# A nanobody against a DUF982 domain-containing protein

Our target was a DUF982 domain-containing protein, or possibly one domain of it: MENGPDKGFQQPVVISLDQGGEPIAVRNTRQATDLLLTQWPARRGPRHRDAVDACLKVLDGHRSTVDARNAFIEAAEEAGILVGESAH

Our binder was a nanobody of 124 residues, which began as: QVQLVESGGGLVQTGDSLRLSCAASGRTSSILLLGWFRQAPGKERELVAAIYRKIGITYYADFAKGRFTISRDNAKNMLYLRMSSLKPEDTAVYYCAAIARGERGPADDFFDYWGQGTQVTVSS

The predicted pose of the binder on its target:
Amino acid sequence: MENGPDKGFQQPVVISLDQGGEPIAVRNTRQATDLLLTQWPARRGPRHRDAVDACLKVLDGHRSTVDARNAFIEAAEEAGILVGESAH
Amino acid sequence: QVQLVESGGGLVQTGDSLRLSCAASGRTSSILLLGWFRQAPGKERELVAAIYRKIGITYYADFAKGRFTISRDNAKNMLYLRMSSLKPEDTAVYYCAAIARGERGPADDFFDYWGQGTQVTVSS
């Protein structure tokens, strides 16, 4: 499910980058990549790099946005910042 | 494998501009993402900017937005960082880095390849 150059997610993923911060609805692969590269919590595990790899491959045209979204969810769970992955 | 070599650092004054260069060699066609990081004394290394090699999508840290421009020249295998309106807090060692297809760097870094760094010093 490709949505132009930003590579839209079929459903948003909601994260919170810090305690008490406003939730962020992550709607596409480019937005996800920006967060992973520039805003992610300092301690990073293997799911963070998996998500970076998946998002880059979607932008390269070699993976589906479903794969990138799933990898992003796992990275957010690893970082303890996942709020929701609801279809709504 | 990829080799990265930075150049262009130096001593400049507050308000000056400076352009850093990074020459990539080796299996450069495998590079997905190129980036600049910096590390000031006593601080952790932080991303400055990154560029997706193939189509040029860019990402910037907040402190870099509006002042720094990342670019690349795929034909010459060069990565650039143009820094303007420099401030003393921009003083750091600047590193070129790359993520390559099918590669995995050390477990505690998410970029696979790193240059040796170039010093930028901004005096007040």
């Amino acid at each position: 499910m490709e949505n132009g150059p930003d590579k839209g997610f079929q459903q948003p993923v909601v994260i919170s980058l810090d305690q008490g911060g406003e939730p962020i609805a992550v709607r596409n692969t480019r937005q996800a990549t920006d967060l992973l590269l520039t805003q992610w919590p300092a301690r990073r595990g293997p799911r963070h790099r998996d998500a970076v790899d998946a998002c880059l491959k979607v932008l390269d045209g070699h993976r589906s946005t479903v794969d990138a979204r799933n990898a992003f969810i796992e990275a957010a769970e690893e970082a303890g910042i996942l709020v929701g992955e609801s279809a709504h | 494998q990829v080799q990265l070599v930075e150049s262009g650092g130096g001593l400049v004054q507050t308000g000056d501009s400076l352009r850093l260069s990074c020459a990539a060699s080796g299996r450069t066609s495998s590079i997905l993402l190129l980036g600049w990081f910096r590390q000031a004394p006593g601080k952790e290394r932080e991303l400055v900017a990154a560029i997706y090699r193939k189509i040029g999508i860019t990402y910037y840290a907040d402190f870099a937005k509006g002042r720094f421009t990342i670019s690349r020249d795929n034909a010459k295998n060069m990565l650039y960082l143009r820094m303007s309106s420099l401030k003393p807090e921009d003083t750091a060692v600047y590193y070129c880095a790359a993520i390559a297809r099918g590669e995995r760097g050390p477990a505690d870094d998410f970029f696979d390849y790193w240059g040796q760094g170039t010093q930028v010093t901004v005096s007040s």

The site was mostly helical. On the target, L37, V52 and L56 offered nonpolar surface, among charged residues such as R30, D34, R49, D50 and D60. The nanobody met this site with its three variable loops, CDR1 to CDR3, and a little of its framework. I have numbered each chain sequentially, without an antibody numbering scheme.

All the structures and binding changes you will see were computed, not measured. A script chose the edits and applied them to the best sequence so far, which I'll call the working design.

## CDR1 and the target's leucines

We began with L to F at position 33, in CDR1, and predicted affinity fell sharply. The binder's leucine had nestled against target L37 and L56, whereas the phenylalanine variant could not be placed reliably. Both side chains are hydrophobic, so the trouble probably lay in the size and rigidity of the ring.

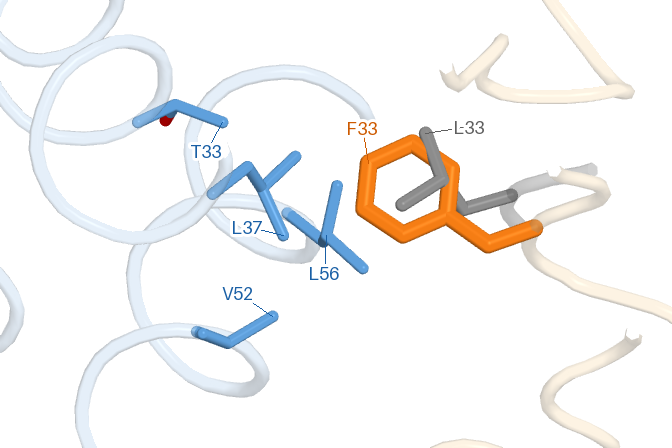
L to F at position 33, with the old side chain in gray, the new one in orange, and target T33, L37, V52 and L56 in blue. In every panel, a dashed line is a polar contact in that particular model; the discussion ignores those that don't recur across predictions.

## CDR3 and the surface around target R49

With D to G at position 112, in CDR3, the modelled interaction got much weaker. The aspartate had formed a salt bridge with target R49, and no dependable binding pose emerged without it. Glycine removes the charge and loosens the backbone, and either could have mattered.

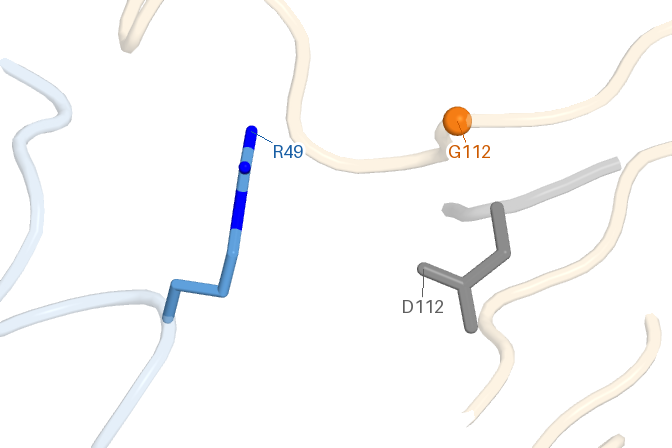
D to G at position 112, shown with target R49.

Next door, F to W at position 111 was disfavored by the calculation. The phenylalanine had only grazed target L37 and R49, so lost contacts hardly explained why the pose became uncertain. Perhaps this side chain helped support the loop itself.

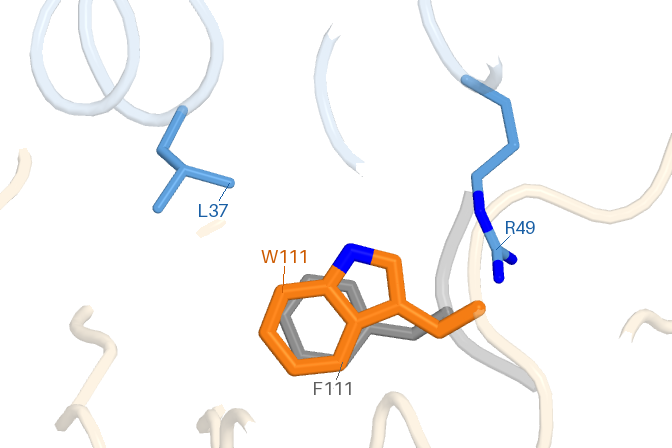
F to W at position 111, shown with target L37 and R49.

The next variant combined I to F at position 55, in CDR2, with D to E at position 112. It was expected to be a far weaker binder. Binder I55 had made no consistent contact, while D112 had paired with target R49, and the new complex was too uncertain to interpret. Glutamate keeps the charge and may have reached too far, but the phenylalanine could equally have been responsible.

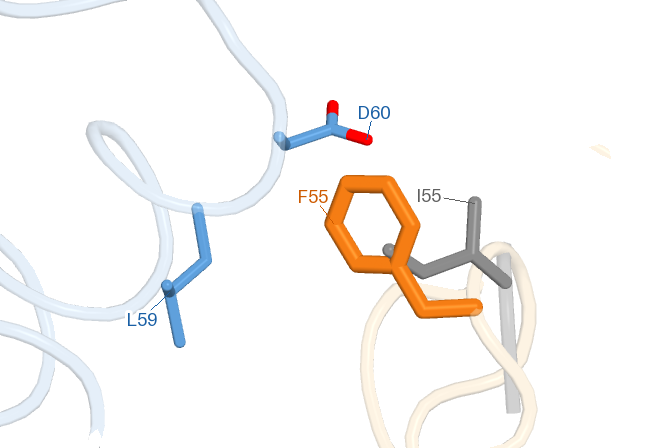
I to F at position 55, shown with target L59 and D60.

After R to V at position 104, in CDR3, predicted affinity fell. The arginine had mixed surroundings: it lay against the similarly charged target R49, yet formed a salt bridge with target D50. Valine gave no trustworthy pose, which suggested that the attraction had been worth more than the repulsion cost.

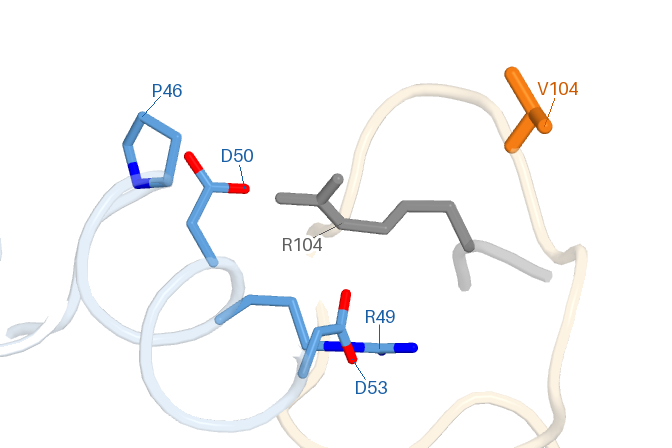
R to V at position 104, overlaid on the earlier design's pose, with target P46, R49, D50 and D53.

## The edge of CDR2

Y to K at position 59 made the modelled interaction much weaker. The tyrosine had rested across target T33, D34 and L37. You might imagine a lysine pairing with that aspartate, but the calculation found no convincing arrangement. A slender, charged chain was probably a poor substitute for a broad ring on this partly nonpolar patch.

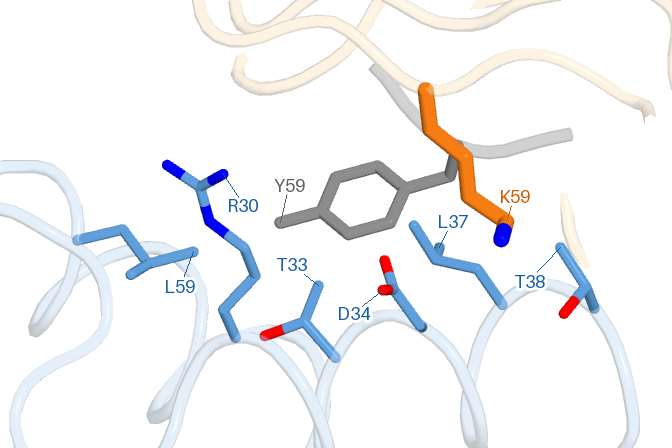
Y to K at position 59, shown with target R30, T33, D34, L37, T38 and L59.

## Along CDR3 and across to CDR1

Then came G to P at position 105 together with D to Q at position 112, and predicted affinity fell. The glycine had no lasting contact with the target, and the aspartate had supplied the charge facing target R49. The variant's placement was unclear. Glutamine cannot form a salt bridge and proline restricts the backbone, but their effects could not be separated.

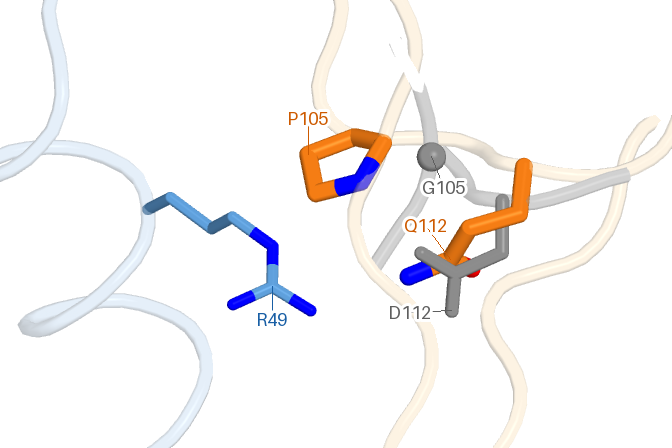
D to Q at position 112 and G to P at position 105, shown with target R49.

The calculation strongly disfavored D to L at position 112. The salt bridge to target R49 was no longer possible, and no reliable pose remained. Leucine is roughly the shape of aspartate and adds none of glycine's flexibility, so this pointed more directly to the acidic group.

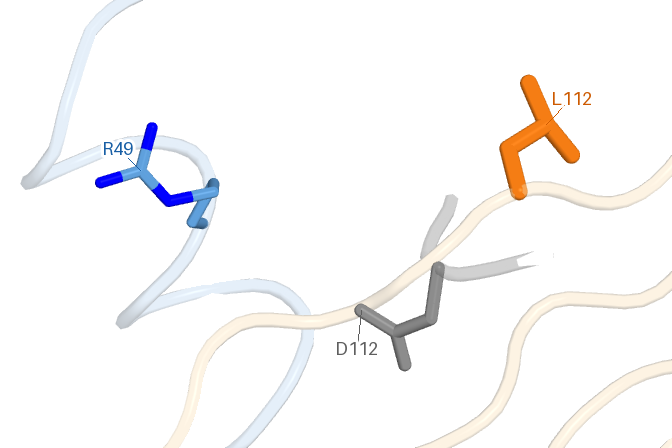
D to L at position 112, shown with target R49.

A variant carrying I to K at position 99 and G to F at position 105 was expected to be a much weaker binder. The isoleucine had leaned on target L56, while the glycine had no regular partner. With the new pose unresolved, I could only suspect a charge beside nonpolar surface, a bulky ring in the loop, or both.

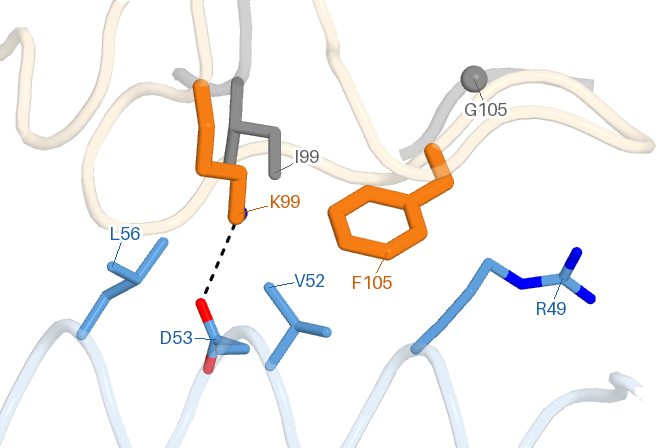
I to K at position 99 and G to F at position 105, shown with target R49, V52, D53 and L56.

Back in CDR1, L to Y at position 33 sent predicted affinity down steeply. Leucine's fit against target L37 and L56 again gave way to an uncertain complex. Both aromatic replacements had now behaved alike, consistent with limited room. The working design was still the starting sequence.

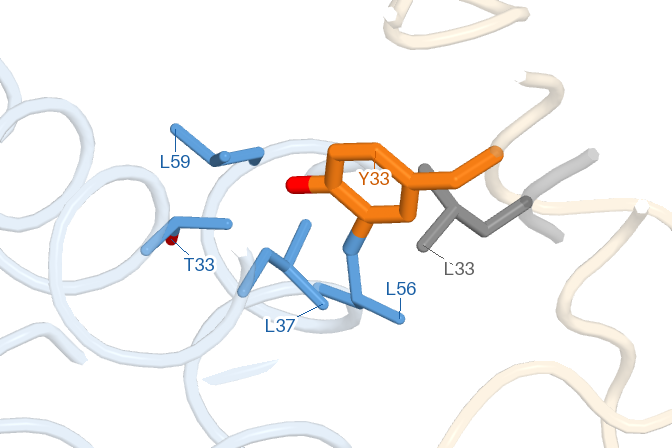
L to Y at position 33, shown with target T33, L37, L56 and L59.

## CDR3 and the target from R44 to D50

With F to W at position 110, predicted affinity rose. Phenylalanine had packed against target L37, H48 and R49. Tryptophan packed against target L37, R44 and H48, and kept the backbone hydrogen bond to target R49. Its larger ring apparently fitted this surface better by reaching the target's loop at R44. This variant became the working design.

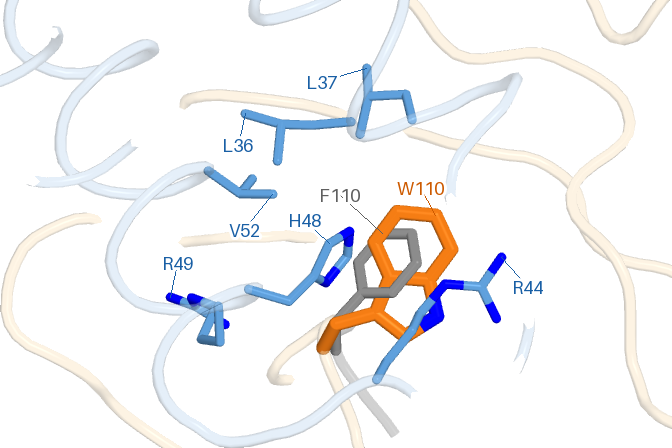
F to W at position 110, shown with target L36, L37, R44, H48, R49 and V52.

On that background, R to N at position 104 weakened the modelled interaction. Asparagine merely brushed target R49, and the salt bridge to target D50 was gone. As with valine, a shorter, neutral side chain seemed unable to replace arginine's reach and charge, so the arginine stayed.

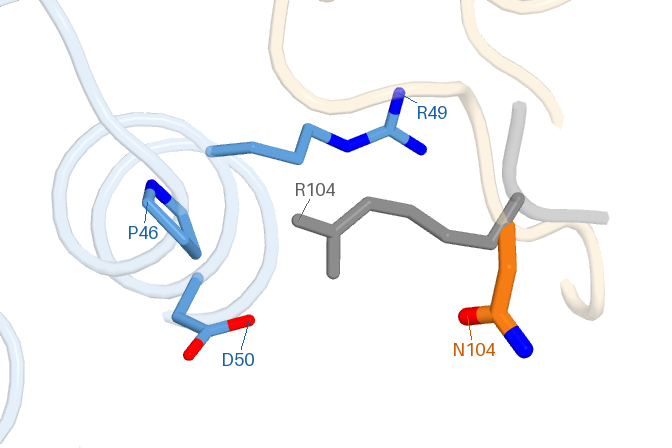
R to N at position 104, shown with target P46, R49 and D50.

## CDR2 and CDR3 across the helical face

The next variant paired I to T at position 55 with P to G at position 106, and it was favored by the calculation. In the working design, I55 had lightly touched target R30. Threonine made no persistent contact, and neither did proline or glycine at position 106. Elsewhere, binder W110 gained packing against target V52, while binder L32 lost its contact with target D60. The loops may have settled differently, though neither edit could be credited alone. Both were carried forward.

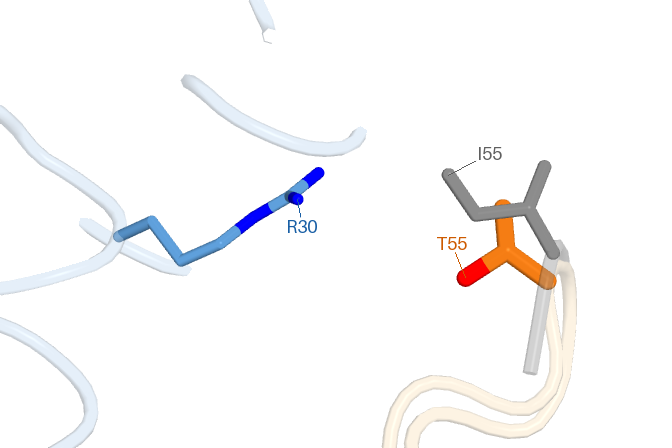
I to T at position 55, shown with target R30.

For I to R at position 99 with W to D at position 110, predicted affinity fell a long way. The new arginine left target L56 for target V52 and R49, hydrogen bonding to the latter's backbone but approaching its positive charge. The aspartate formed a salt bridge with target R44 and a hydrogen bond with target H48, and binder D109 gained a backbone hydrogen bond to target R49. Yet the tryptophan's packing and backbone hydrogen bond were lost. The new polar contacts probably could not repay the loss of nonpolar burial, and neither edit was kept.

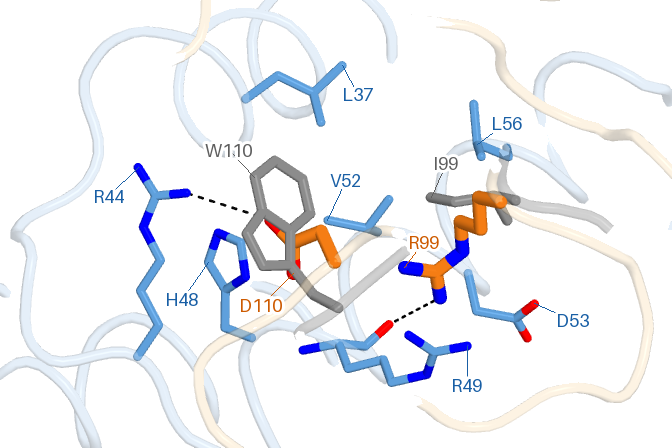
W to D at position 110 and I to R at position 99, shown with target L37, R44, H48, R49, V52, D53 and L56.

In CDR2, Y to T at position 52 made the modelled interaction much stronger. Tyrosine had lain against target L56 and D60 and hydrogen bonded to D60, whereas threonine only skimmed target L56 and L59. Binder L32 and K54 now packed against target D60, although K54 lost its salt bridge there. These contacts did not readily explain so large a gain. Possibly the smaller side chain let its neighbors sit more comfortably. The edit joined the working design.

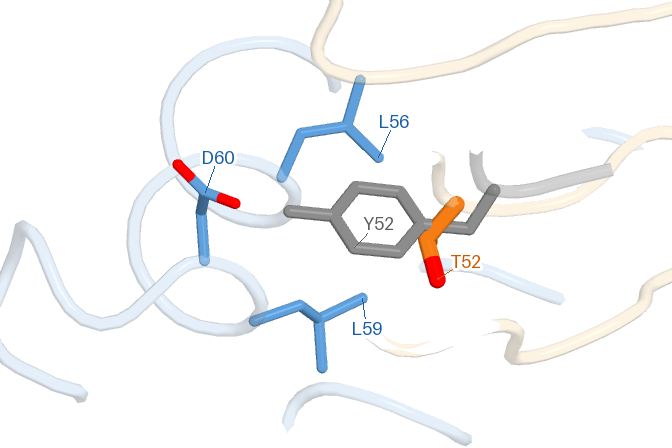
Y to T at position 52, shown with target L56, L59 and D60.

In CDR3, F to L at position 111 was heavily disfavored by the calculation. The phenylalanine had made only glancing contact with target R49, yet the leucine variant had no reliable placement. Since both a larger and a smaller side chain had lowered predicted affinity, phenylalanine may have had a close fit within the nanobody itself. It was retained.

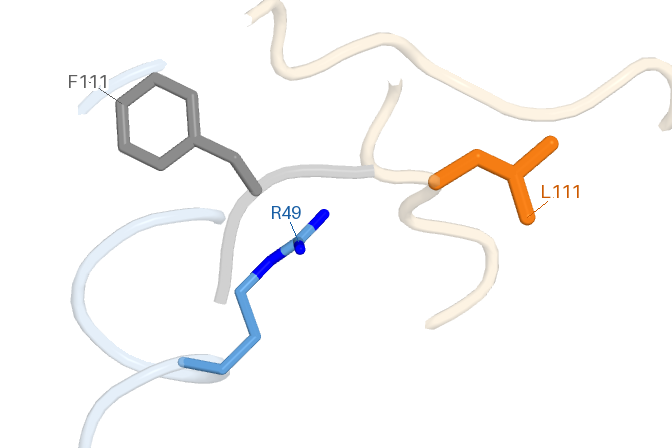
F to L at position 111, overlaid on the earlier design's pose, with target R49.

## The whole interface

The best design overall carried Y to T at position 52, I to T at position 55, P to G at position 106 and F to W at position 110. It was expected to be a far stronger binder than the starting nanobody, and its interface was predicted with confidence.

Its sequence was: QVQLVESGGGLVQTGDSLRLSCAASGRTSSILLLGWFRQAPGKERELVAAITRKTGITYYADFAKGRFTISRDNAKNMLYLRMSSLKPEDTAVYYCAAIARGERGGADDWFDYWGQGTQVTVSS

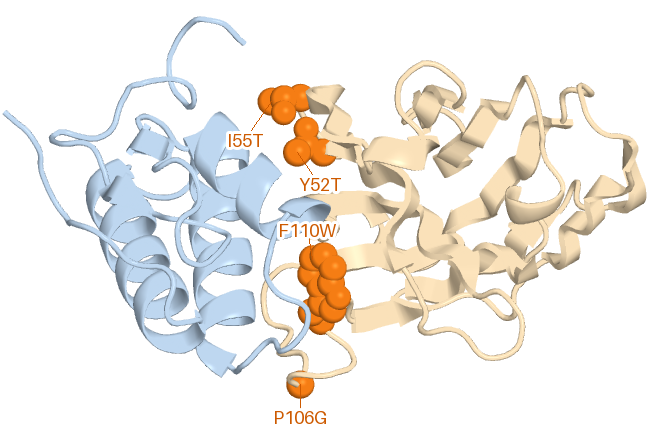
The final complex, with the target in pale blue, the binder in pale orange, and side chains that differ from the start as orange spheres.

So what did this target want? The predictions favored nonpolar cover for its leucines. Binder L33, L47, Y59 and W110 lay against target L37, and binder L32, L33 and I99 against target L56. Size depended on the position: leucine was preferred at 33, tyrosine at 59 and the large tryptophan at 110, but the small threonine at 52.

Around that core, the predictions favored complementary charges, with binder D112 facing target R49 and binder R104 facing target D50. Binder R101 also paired with target D60, although it was never varied. Threonine at 55 and glycine at 106 were favored as a pair, without steady target contacts of their own.

On this evidence, I would avoid aromatic rings at binder position 33, lysine at 59, neutral replacements at 104 or 112, and charged residues at 99 and 110, though those last were tried only in combinations. I would also keep phenylalanine at 111, where both replacements lowered predicted affinity despite how little it touched the target.